Designing a minibinder against a methionine sulfoxide reductase

The target is peptide-methionine (R)-S-oxide reductase from Oikopleura dioica, a member of an enzyme family that repairs oxidized methionine. The site spans a helical patch, an adjoining loop and nearby strands. All structures and outcomes here come from computation, with nothing measured.

Target sequence: MLAAEFKKPKMHCVEGKRKENFRKRFSEEELRKRLSVVEYAVTQLGGTDTSGSSRYLEETRNGFYHCVVCTKPLFASTAKFRHCGWPSFDRAQNDSITETVERGQHGVKLTEASCADCGAHLGHKFKDGPTESKLRYCINGSALEFKKAEA

Starting binder, 81 residues: QSLEEKLDEALAKVFTPEEAEEVRNAAIVRFVYPGEKYGLPNETGLSEEEQIQAVDKLQNQPEEVQDKFIKAMTLYKKSLQ

The target's helical patch includes Val37, Ala41 and Leu45, the loop carries Thr48, and Trp86 and Cys138 lie beyond. Mutations always refer to the binder, and each candidate is compared with the current lead, initially the starting design.

We begin with F31Y in helix 2, where the binder's Phe31 rests against target Ala41, Leu45 and Gly47. The candidate is a poorer predicted binder. Tyrosine keeps those contacts and hydrogen bonds to the Ala41 backbone, but perhaps that does not repay the cost of burying a hydroxyl in a nonpolar spot.

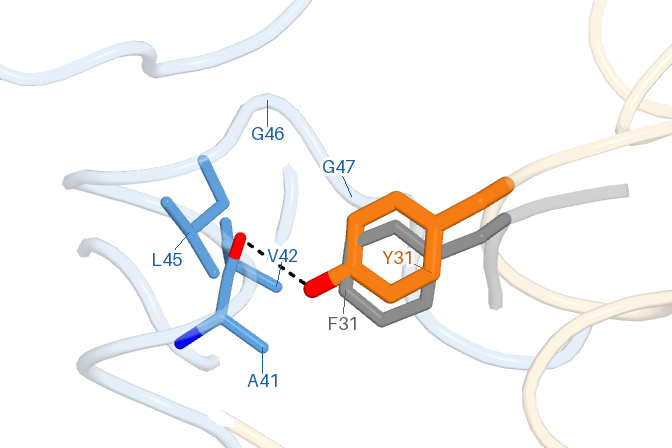
F31Y beside target Ala41, Leu45 and Gly47, with the old side chain gray, the new one orange and target residues blue. Here and below, any dashes link polar atoms that lie close in one sampled model; the text goes by what most predictions agree on, which may be fewer bonds.

Q59G removes a helix 4 side chain that leans on target Val38. The mutation is predicted to be tolerated, with no real gain, so the lead stands. Glycine makes no lasting contact, suggesting that the glutamine contributes little.

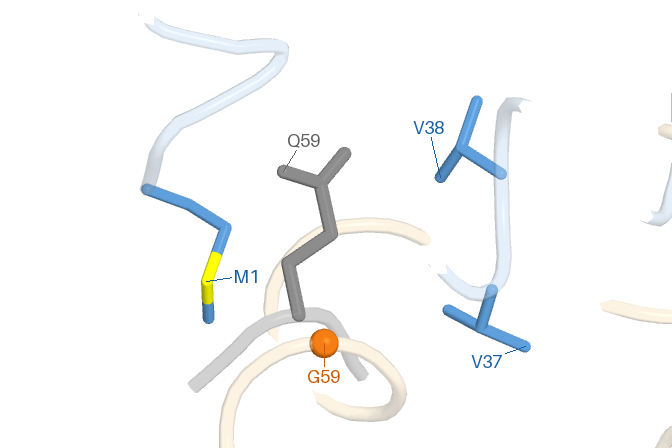
Q59G with target Val37 and Val38.

E48K reverses the charge of a helix 4 glutamate that grazes target Ser51 and Gly52. This candidate outperforms in silico and becomes the current lead. Lysine settles against Ser51, and binder Ile70 picks up target Arg32. The added packing may help, though no salt bridge appears to explain the gain.

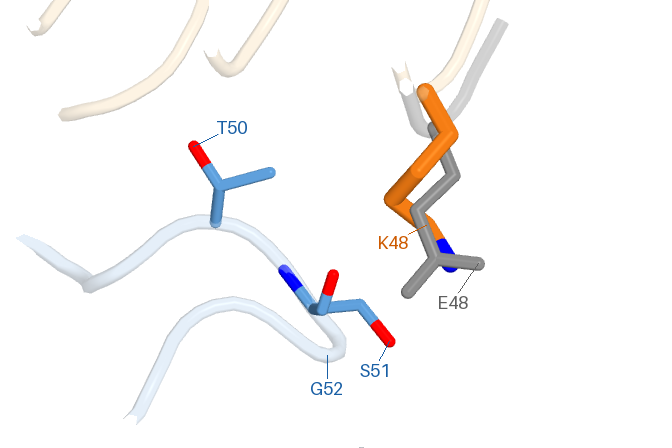
E48K alongside target Thr50, Ser51 and Gly52.

In helix 5, Q66Y replaces a glutamine lying against target Val37. It is predicted to bind far worse. Tyrosine still meets Val37 and adds nothing new, so the ring may be too bulky here.

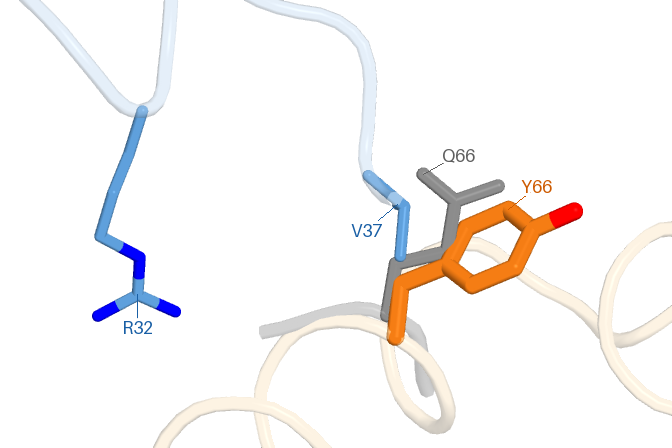
Q66Y near target Arg32 and Val37.

E36Y alters a helix 3 glutamate that only brushes target Trp86. The candidate underperforms in silico. Tyrosine contacts target Ser51 and Trp86, while binder Tyr38 gains a hydrogen bond to target His124 and binder Leu40 reaches target His106. These additions leave the decline unexplained.

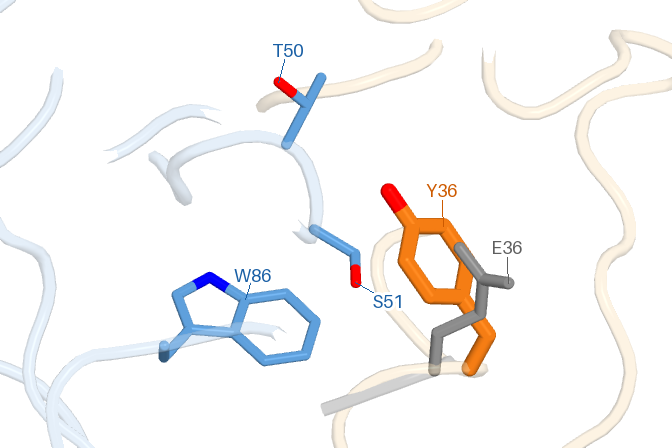
E36Y with target Thr50, Ser51 and Trp86.

Q66R returns to the glutamine beside target Val37, and is predicted to be severely damaging. Arginine keeps that contact, but binder Glu43 loses a hydrogen bond to target His106. Charge repulsion from target Arg32 is possible, though size would account for both arginine and tyrosine.

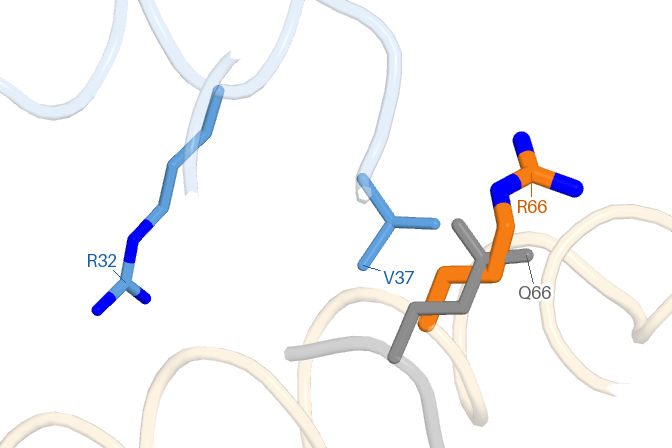
Q66R near target Arg32 and Val37.

M73W enlarges a helix 5 methionine at the fringe of target Leu45. This is predicted to destabilize the complex greatly. The binder can no longer be placed reliably, so its contacts cannot be read; the rigid indole may simply not fit.

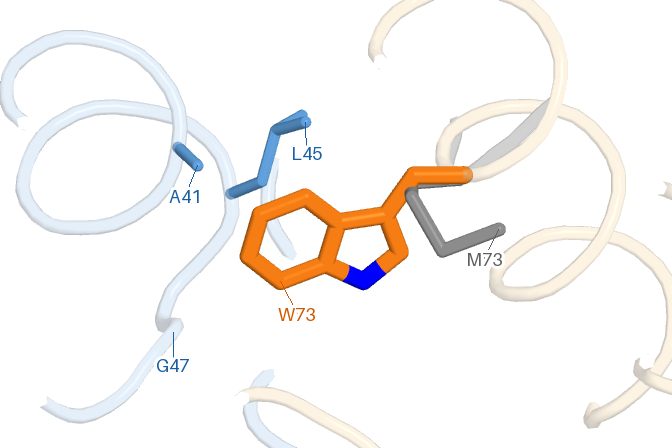
M73W with target Ala41, Leu45 and Gly47.

F31Y is now made in the Lys48 lead, again replacing the ring against target Ala41, Leu45 and Gly47. Here it is a far poorer predicted binder. The hydrogen bond to the Ala41 backbone recurs and binder Lys77 gains one to the Leu45 backbone, but binder Ile70 loses its packing against Leu45. The hydroxyl may disturb a snug hydrophobic cluster.

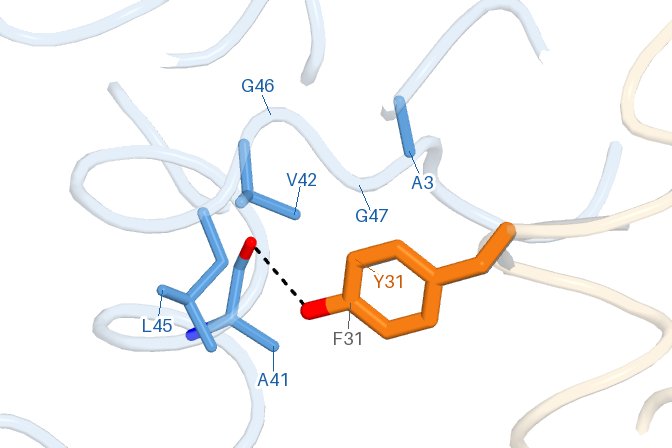
F31Y amid target Ala41, Val42, Leu45, Gly46 and Gly47.

I70V trims a helix 5 isoleucine that touches target Arg32, Val37, Tyr40 and Leu45. The candidate is predicted to bind worse. Valine retains Arg32 and Tyr40 but loses Val37 and Leu45, so the missing carbon probably leaves this greasy surface underfilled.

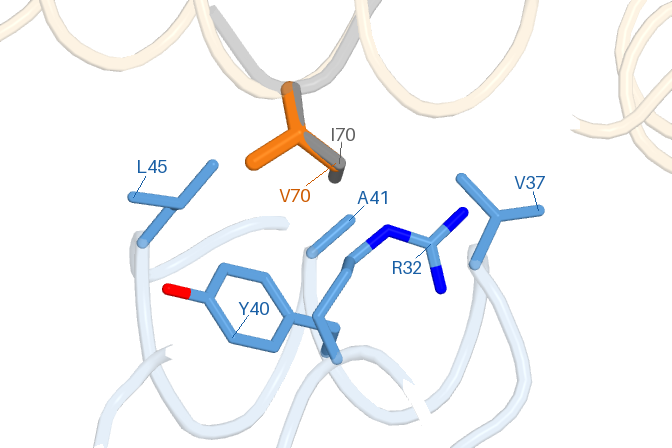
I70V facing target Arg32, Val37, Tyr40, Ala41 and Leu45.

K48S shortens the binder lysine that lies along target Ser51. It underperforms in silico. Serine has no persistent target contact, which suggests that reaching this loop takes a longer side chain.

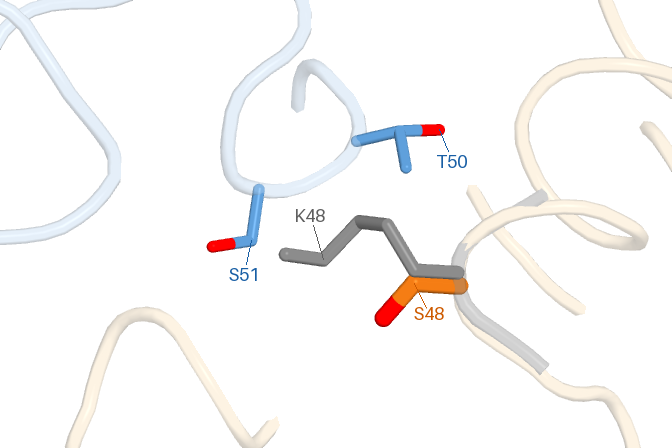
K48S near target Thr50 and Ser51.

E36Q neutralizes the glutamate at the edge of target Trp86. The mutation is predicted to be advantageous and is carried forward. Glutamine is just as marginal against Trp86, but binder Tyr33 now meets target Gln105, and binder Tyr38 contacts target Gly104 and hydrogen bonds to the Gln105 backbone. The benefit seems indirect, perhaps from a neutral, polar residue letting this segment seat better.

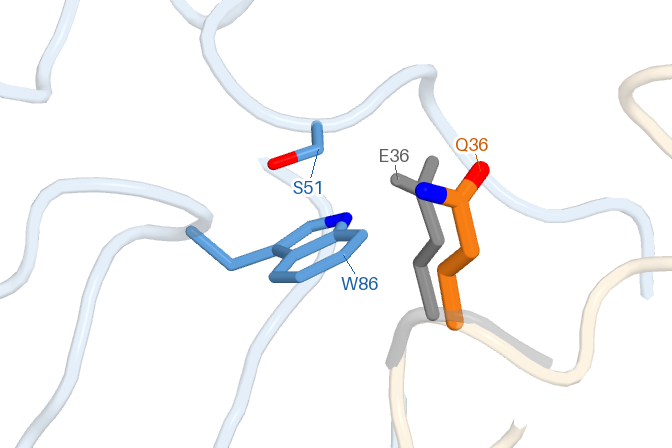
E36Q with target Ser51 and Trp86.

Next door in helix 3, K37R replaces a lysine resting on target Thr48 and Trp86. The result is a poorer predicted binder. Arginine adds packing against target Cys138 and hydrogen bonds to its backbone and to target Asn140, but binder Tyr33 and Tyr38 lose their packing at target Gly104 and Gln105. Accommodating the guanidinium may pull these neighbors away.

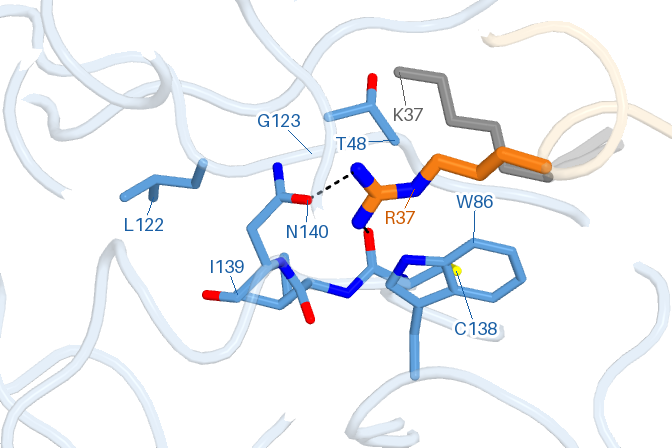
K37R among target Thr48, Trp86, Cys138, Ile139 and Asn140.

Q36M swaps the binder glutamine skimming target Trp86 for a nonpolar chain. It underperforms badly in silico. Methionine hardly reaches Trp86 either, and the contacts with target Gly104 and Gln105 that arrived with glutamine disappear. Losing the charge is apparently not enough; with tyrosine also faring poorly, the amide itself seems to matter.

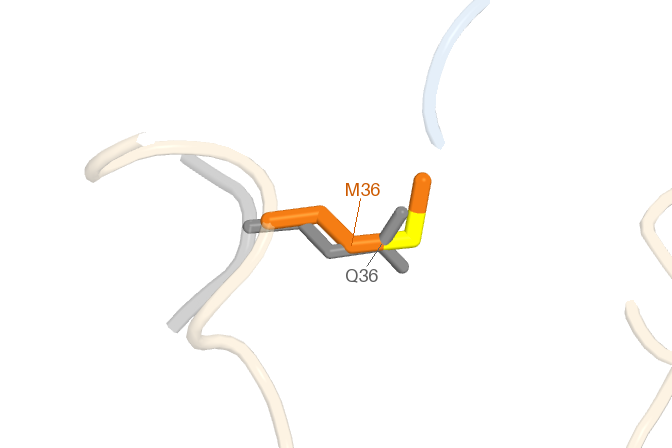
Close-up of Q36M, with no target residue near enough to be drawn.

K37M takes the charge off the binder lysine against target Thr48 and Trp86. This is predicted to stabilize the complex and gives the new current lead. Methionine keeps both contacts and adds target Cys138 and Ile139. A flexible nonpolar chain probably suits this largely hydrophobic recess better than lysine or arginine, whose charges are costly to bury.

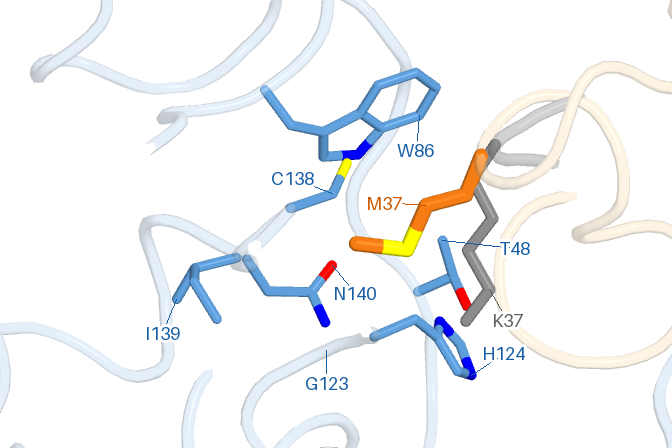
K37M among target Thr48, Trp86, Cys138 and Ile139.

R30M changes a helix 2 arginine that contacts target Val38, forms a salt bridge with target Asp49 and hydrogen bonds to the target's Thr48 backbone through both side chain and main chain. The candidate is a better predicted binder and takes the lead. Methionine gives up the side-chain polar interactions, preserves the main-chain bond and lies against both Val38 and Thr48. The salt bridge was presumably worth less than this nonpolar packing.

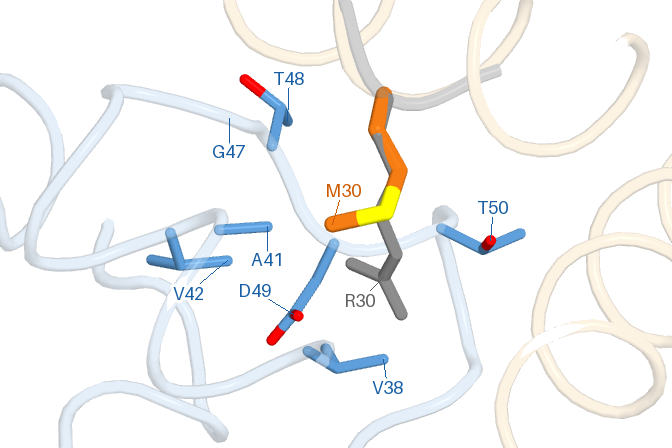
R30M with target Val38, Thr48 and Asp49.

K48E restores the original glutamate, replacing a binder lysine that now only skirts target Thr50, Ser51, Gly52 and Cys84. It is predicted to be neutral, and lysine stays. Glutamate contacts Ser51, and binder Met37 adds target Asn140. In this background the sign of the charge seems unimportant, which cautions against reading the earlier gain as a need for positive charge.

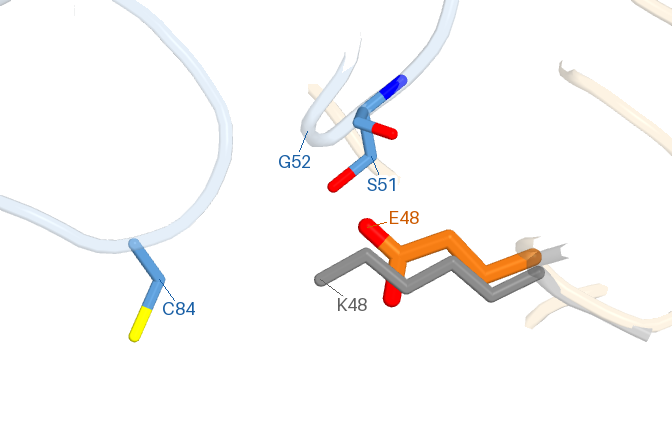
K48E near target Ser51, Gly52 and Cys84.

The best design overall carries R30M+E36Q+K37M+E48K. It is predicted to bind far better than the start, with a confidently modelled interface.

Final sequence: QSLEEKLDEALAKVFTPEEAEEVRNAAIVMFVYPGQMYGLPNETGLSKEEQIQAVDKLQNQPEEVQDKFIKAMTLYKKSLQ

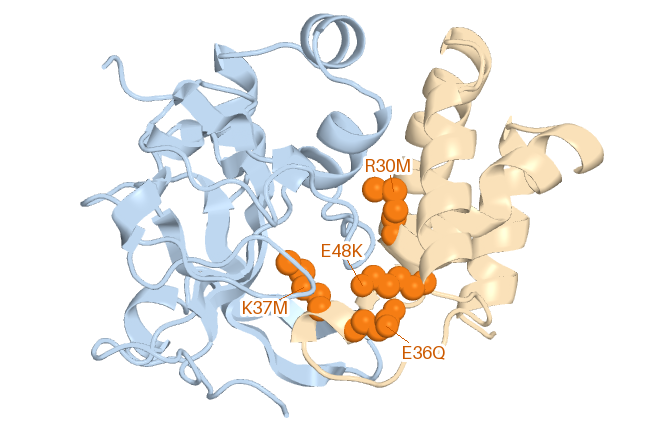
The final complex, with the target pale blue, the binder pale orange and the side chains that differ from the start as orange spheres.

The predictions favor well-fitted nonpolar side chains at the heart of this interface. On the binder, that means Phe31 and Ile70 against the target's Leu45 patch, Met30 over target Val38 and Thr48 with its main-chain hydrogen bond intact, and Met37 beside target Trp86 and Cys138. Glutamine is preferred at binder position 36, where it accompanies contacts from binder Tyr33 and Tyr38 to the target's Gln105 strand. Binder position 48 seems to want length more than a particular charge, while the side chain at 59 appears dispensable.

The predictions disfavor a hydroxyl on the binder's ring at 31, a shorter chain at 70, tyrosine or methionine at 36, arginine at 37, and anything bulkier than Gln66 or Met73 among the replacements tried. Extra hydrogen bonds are a poor guide on this target, since several candidates gain them and are still predicted to bind worse.